# Reading a minibinder's interface with an SIS domain protein

The target is an SIS domain-containing protein from Actinomycetes, or possibly one domain of it: MIKVQSYADVLEETLASIPYGCLDRAVELLQGIRGSQTTVYCAGNGGSAATASHFATDLAKYCSSDPAQAIRAESLVDNPSLVTALTNDVGWQNIYSFQLQRKLRRDDVLVLFSVHGGSGAQEAGPWSQNLLGAAEIARKIGATVISFTGFDGGELSALADISILVRSWSTPLVEGWHSLAAHLIVEGLVSND

The starting design is a 63-residue minibinder: SDREILERYYAAIDEINALRREVLELFRAGEISEEEFRERIREFYELEEEVDRAYDEARRRSR

Backbone model:
Amino acid sequence: MIKVQSYADVLEETLASIPYGCLDRAVELLQGIRGSQTTVYCAGNGGSAATASHFATDLAKYCSSDPAQAIRAESLVDNPSLVTALTNDVGWQNIYSFQLQRKLRRDDVLVLFSVHGGSGAQEAGPWSQNLLGAAEIARKIGATVISFTGFDGGELSALADISILVRSWSTPLVEGWHSLAAHLIVEGLVSND
Amino acid sequence: SDREILERYYAAIDEINALRREVLELFRAGEISEEEFRERIREFYELEEEVDRAYDEARRRSR
């Protein structure tokens, strides 16, 4: 029987390997867009969709107490009617790129959360394809891409301008670390405003 | 200066990102296998970890 305590050293090692310089870079970028028309769009699938919605909420509300210095942020997963309609009509792989083609502007920010990073269909499964498509559209439009990944970072990590890899091969642990890393960015935004 | 240290870190990270992107293009073109792509990406993350450590050391010495 594997006990939860056996993960203590692994968690500590993973924490030490987080690219805090890239988190600081994300803070600097987001501080620079305060009060502007620049918008942050967040997306992810499954548990990473919850992380994306939470981060967008924190940016839009917790980091944005002064309307004159507000960060415009939203999550592309928060309209389930739209998500199901797009899945039916244009396919799961296109649900984020469809929205971004209509919303995303040059110099906007796209934040993507993916445990697998979209590497190989057999490892990542088909649902990572919509995040790769989102990153491709963002690059074409000239928006900044921030990715949160795990495992080996996958294709998504190569498409990002700021690539935050959590060095773990456990889906639930990676998801937890992504939430922690996003909250560290939130702390940086609030503490350094 | 702290700003100069930070900018050198960003330049190094940007260089690594460009190399990762180049490897992705080779993989999508069918010029390298998925296994080789994953190994290359892993190597670049190991290099990035070394860059992170160098940045942390430089920051501490500048205080």

The binder lays two helices across a largely polar site. Helix 1 runs from target Glu28, Arg25 and Cys22, past the backbone of Ala158 to Asp161, to Glu136 and Glu155. Helix 2 returns by way of target Asp152, Leu165, Arg167 and Pro19.

All structures and binding outcomes here are computed, not measured. Each variant is made from, and compared with, the best design so far, called the reference.

## Around target Cys22 and Arg25

The first change is Glu48Phe in helix 2, where the glutamate only grazes target Pro19, Cys22 and Ser163. The variant is predicted to bind more weakly and is set aside. It cannot be placed reliably on the target, so a poor fit for the bulky ring is only a guess.

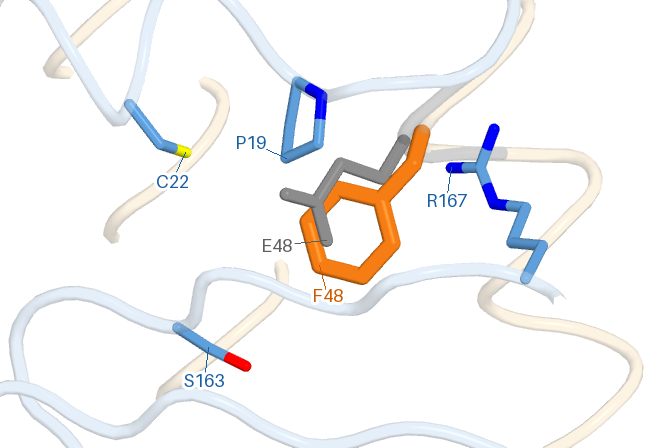
Glu48Phe near target Pro19, Cys22 and Ser163, with the old side chain gray, the new one orange and target residues blue. Dashes in these pictures mark polar contacts in a single prediction; a bond that most other predictions lack is treated as absent in the text.

Tyr10Glu replaces a helix 1 tyrosine that rests against target Arg25 and hydrogen-bonds to target Glu28. Predicted affinity is higher, and this variant becomes the reference. The glutamate still lies against Arg25 and adds a salt bridge to it, while binder Tyr9 also gains contact with that arginine. The charge pairing probably outweighs repulsion from nearby Glu28.

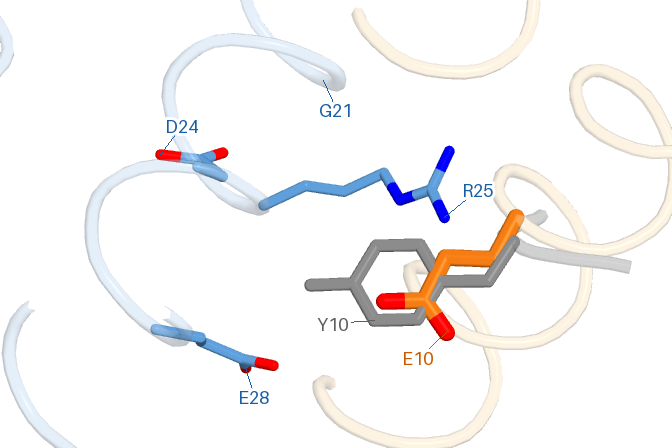
Tyr10Glu beside target Arg25 and Glu28.

## Along target Asp152 to Ala158

Arg20Tyr and Glu49Asp come together. Binder Arg20, in helix 1, touches target Ala158, and binder Glu49, in helix 2, touches target Arg167. The pair underperforms badly in silico and is dropped. No dependable complex emerges, and this variant alone cannot show which change is responsible.

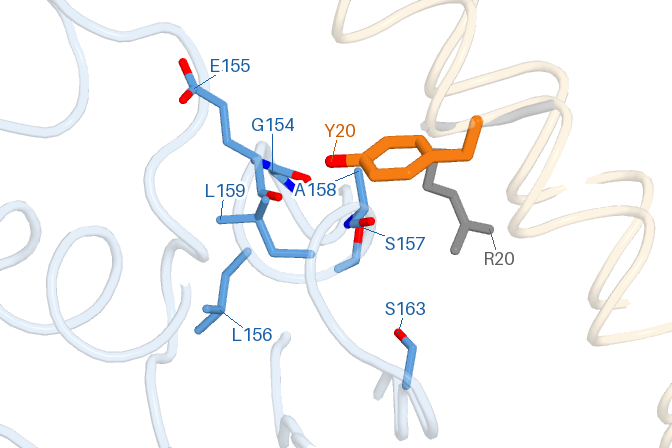
Arg20Tyr overlaid on the reference pose, near target Glu155, Ser157 and Ala158.

Arg20His puts a small ring in place of the same arginine against target Ala158. Predicted affinity is about the same, so Arg20 stays. Histidine contacts both Ser157 and Ala158 of the target, suggesting that a full positive charge is unnecessary here.

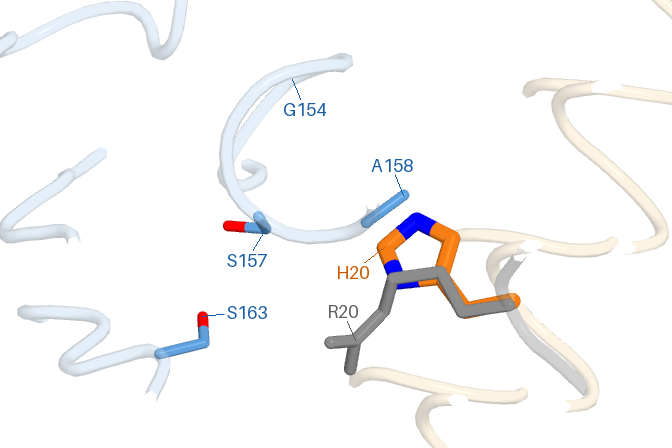
Arg20His beside target Ser157 and Ala158.

In helix 2, Ile41Met alters a side chain that leans on target Asp152. The predicted effect is neutral, and the reference stands. Methionine brushes target Asp152, Gly154 and Ser157, perhaps trading a closer contact for looser ones of similar worth.

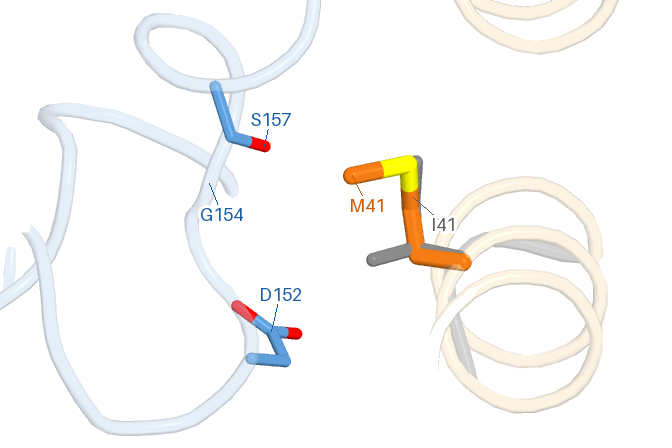
Ile41Met with target Asp152, Gly154 and Ser157.

## Helix 1 opposite target Arg25

Ile13Asp changes a binder residue that scarcely reaches target Arg25. This variant is predicted to bind more tightly, and Asp13 joins Glu10 in the reference. The aspartate forms a salt bridge with Arg25, while binder Glu10 loses its own. Elsewhere, binder Asn17 gains a hydrogen bond to the backbone of target Asp161, and binder Tyr55 meets target Asp24. Position 13 may be the better place from which to pair with the arginine, letting both helices settle.

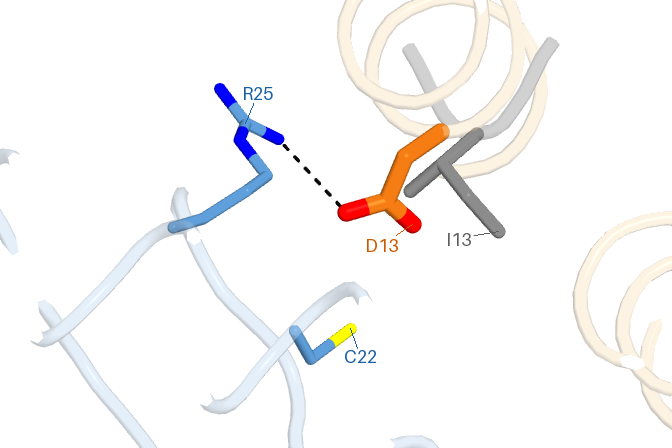
Ile13Asp near target Cys22 and Arg25.

## The middle of helix 2

Glu49Phe places an aromatic ring where the binder's glutamate lies along target Arg167. The variant performs about as well as the reference in silico and is not kept. The ring touches target Ser17 and Arg167, and binder Arg53 now contacts Ser17 and hydrogen-bonds to the backbone of target Ala16 and Ile18. However, binder Asp52 loses a salt bridge with Arg167, so gains and losses may cancel.

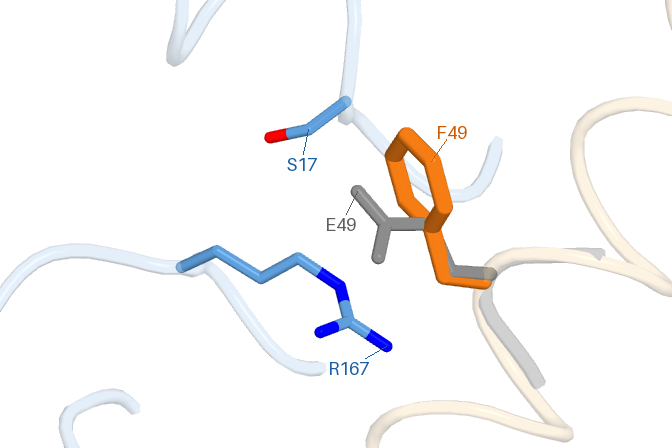
Glu49Phe with target Ser17 and Arg167.

Glu46Gly removes a binder side chain that has no lasting contact with the target. Predicted affinity is essentially unchanged, and Glu46 remains. Glycine makes no consistent contact either, which probably explains the tolerance, although the salt bridge from binder Arg38 to target Asp152 disappears.

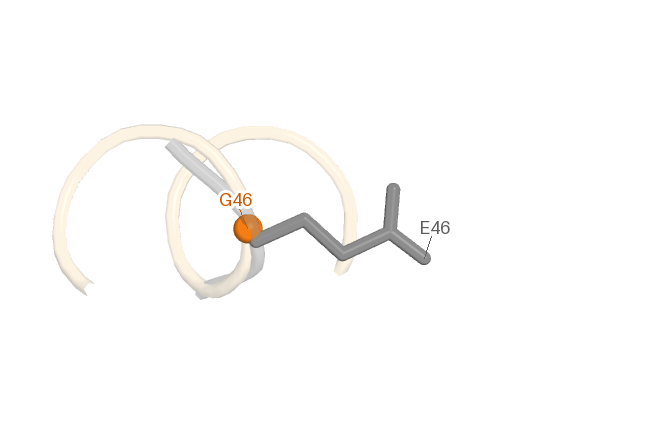
Glu46Gly, with no target residue close enough to draw.

## Binder arginines facing target Asp152 to Ala160

Arg21Lys changes a helix 1 arginine that lies against target Arg139, despite their like charges, and hydrogen-bonds to the backbone of target Ala158 and Ala160. Predicted affinity is far lower, so Arg21 is retained. Lysine stays beside Arg139 but makes none of those hydrogen bonds, and binder Tyr9 loses its bond to the backbone of target Cys22. The likely lesson is that arginine's branched guanidinium group reaches backbone oxygens in a way lysine's amine cannot, even with the same charge.

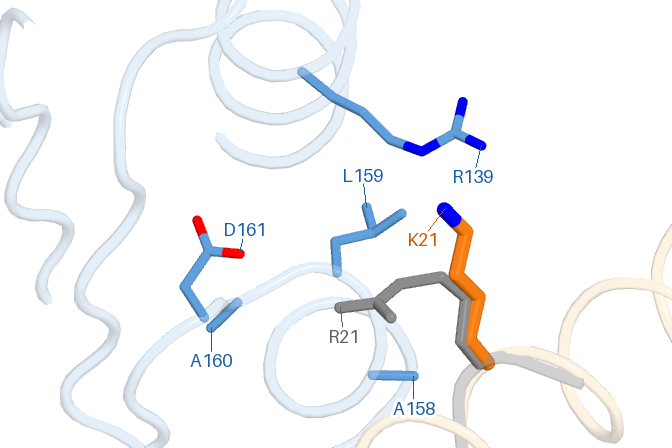
Arg21Lys among target Arg139, Ala158 and Ala160.

Arg38Pro replaces the helix 2 arginine that forms a salt bridge with target Asp152. The predicted effect is strongly negative, and the change is discarded. There is no trustworthy pose to inspect. Since Glu46Gly loses the same bridge at no evident cost, proline's tendency to disrupt a helix is the likelier cause.

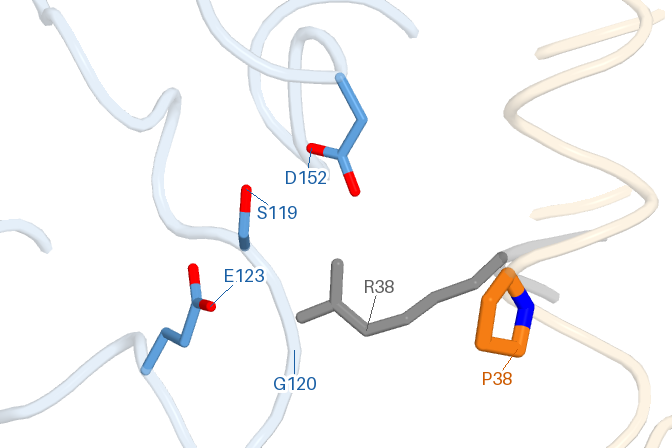
Arg38Pro overlaid on the reference pose, near target Gly120, Glu123 and Asp152.

Arg20Tyr now appears alone, at a point where the arginine contacts target Ser157 and Ala158. The variant is predicted to bind far more weakly, leaving the reference as it is. Again no reliable complex forms, so tyrosine could account for the earlier paired result without Glu49Asp. Because histidine is tolerated, the space may admit a flexible chain or a small ring but not a long, rigid one.

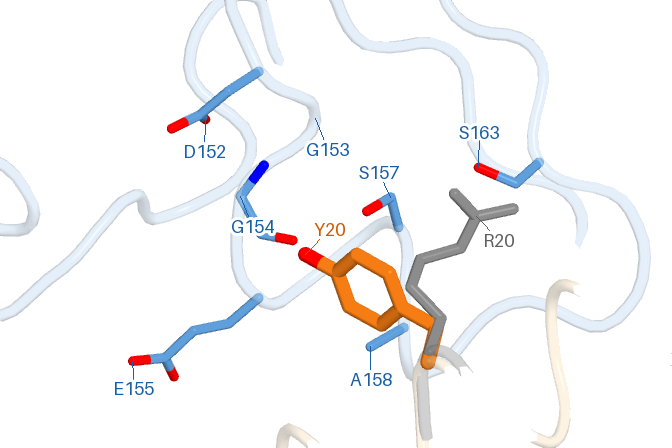
Arg20Tyr overlaid on the reference pose, near target Gly154, Ser157 and Ala158.

## Polar contacts at both ends of the site

Asp13Phe exchanges the binder aspartate paired with target Arg25 for a hydrophobic ring. It underperforms in silico, and Asp13 stays. Phenylalanine rests on target Cys22 and Ser163, and the hydrogen bond from binder Asn17 shifts from the backbone of target Asp161 to that of Ala160. The new packing apparently fails to repay the lost salt bridge.

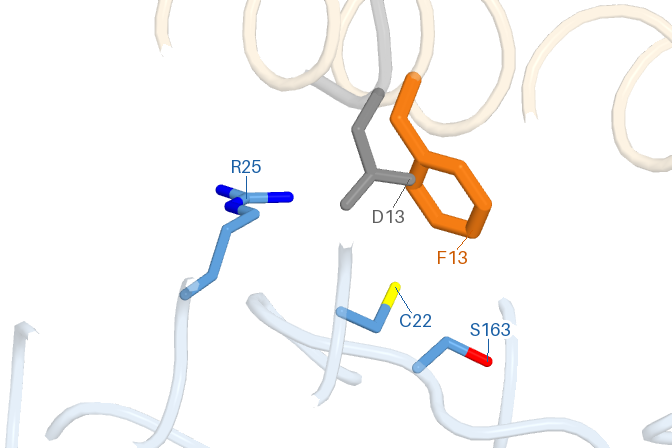
Asp13Phe with target Cys22, Arg25 and Ser163.

One variant combines Arg28Asn and Tyr55Ser. Binder Arg28, in helix 1, forms salt bridges with target Glu136 and Glu155. Binder Tyr55, in helix 2, covers target Tyr20, Gly21 and Asp24 and hydrogen-bonds to that aspartate. Predicted affinity is much lower, and neither change is kept. The binder's placement becomes uncertain. Shortening both side chains plausibly loosens both ends of the interface, but their shares cannot be separated.

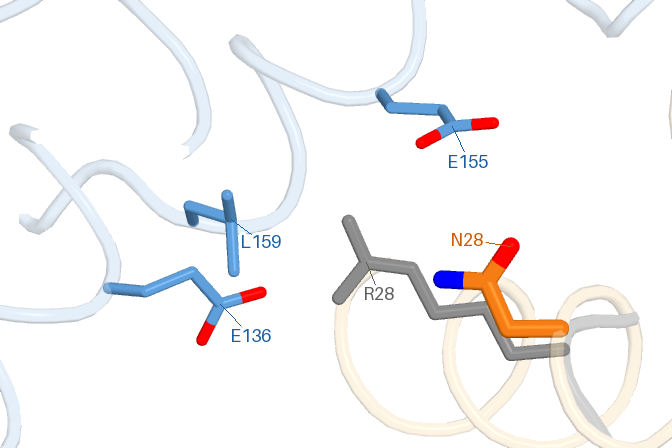
Arg28Asn overlaid on the reference pose, near target Glu136, Glu155 and Leu159.

## Target Leu165 and the helix bearing Arg25

Glu15Gln is paired with Tyr45Ile. Binder Glu15, in helix 1, has no regular target partner, whereas binder Tyr45, in helix 2, sits against target Leu165 and Arg167 and hydrogen-bonds to the latter through its own backbone. The variant outperforms the reference in silico and replaces it. Gln15 remains unengaged, while Ile45 contacts target Asp152 and Leu165 and gives up Arg167. A better fit for the compact hydrophobic side chain is plausible, but neither change is tested alone.

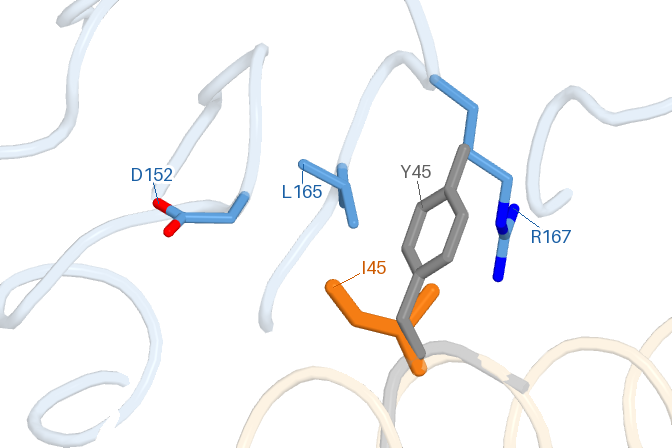
Tyr45Ile with target Asp152, Leu165 and Arg167.

Tyr9Phe and Asp14Gly both fall in helix 1. Binder Tyr9 lies over target Gly21, Cys22 and Arg25 and hydrogen-bonds to the Cys22 backbone, while binder Asp14 forms a salt bridge with Arg25. Together they have a large negative predicted effect and are dropped. Phenylalanine keeps the packing without the hydrogen bond, glycine loses the bridge, and binder Asn17 loses its bond to target Asp161. Target Arg25 gains contact with binder Leu6 and a salt bridge with binder Glu10, apparently too little to compensate. Lost polar contacts and glycine's flexibility could each contribute.

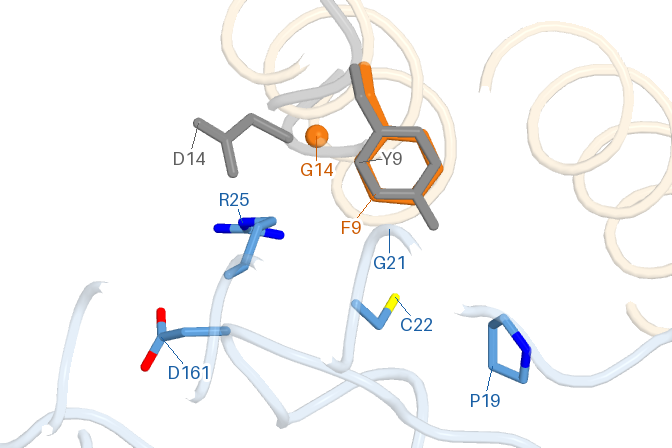
Tyr9Phe and Asp14Gly near target Gly21, Cys22, Arg25 and Asp161.

## The whole interface

The best design carries Tyr10Glu, Ile13Asp, Glu15Gln and Tyr45Ile. It is predicted to bind far more tightly than the start, with a confidently modelled interface.

Its sequence is: SDREILERYEAADDQINALRREVLELFRAGEISEEEFRERIREFIELEEEVDRAYDEARRRSR

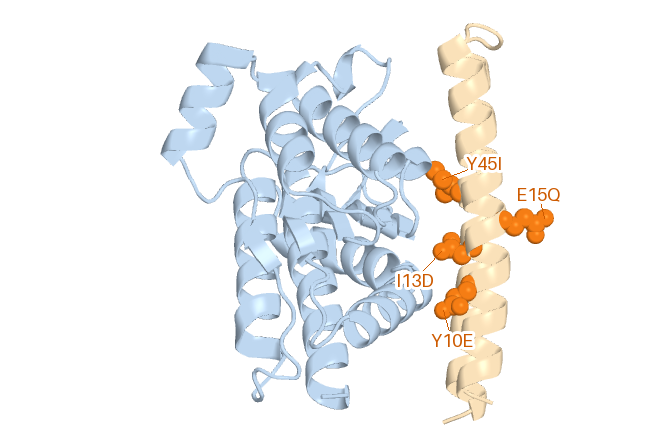
The final complex, with the target pale blue, the binder pale orange and side chains that differ from the start as orange spheres.

On helix 1, the predictions favor acidic residues at positions 10 and 13, around target Arg25. They also favor retaining binder Tyr9 and Asp14, and binder Arg28 and Tyr55, though these are tested only in pairs. Binder position 21 appears to need arginine for hydrogen bonds to the target backbone. On helix 2, isoleucine at 45 suits the surface by target Leu165, at least alongside binder Gln15.

The changes tried alone at binder positions 41, 46 and 49 make little predicted difference, as does histidine at 20. The predictions argue against tyrosine at 20, phenylalanine at 13 or 48, lysine at 21 and proline at 38. Overall, they favor intact helices with well-placed charges and hydrogen bonds over added aromatic bulk.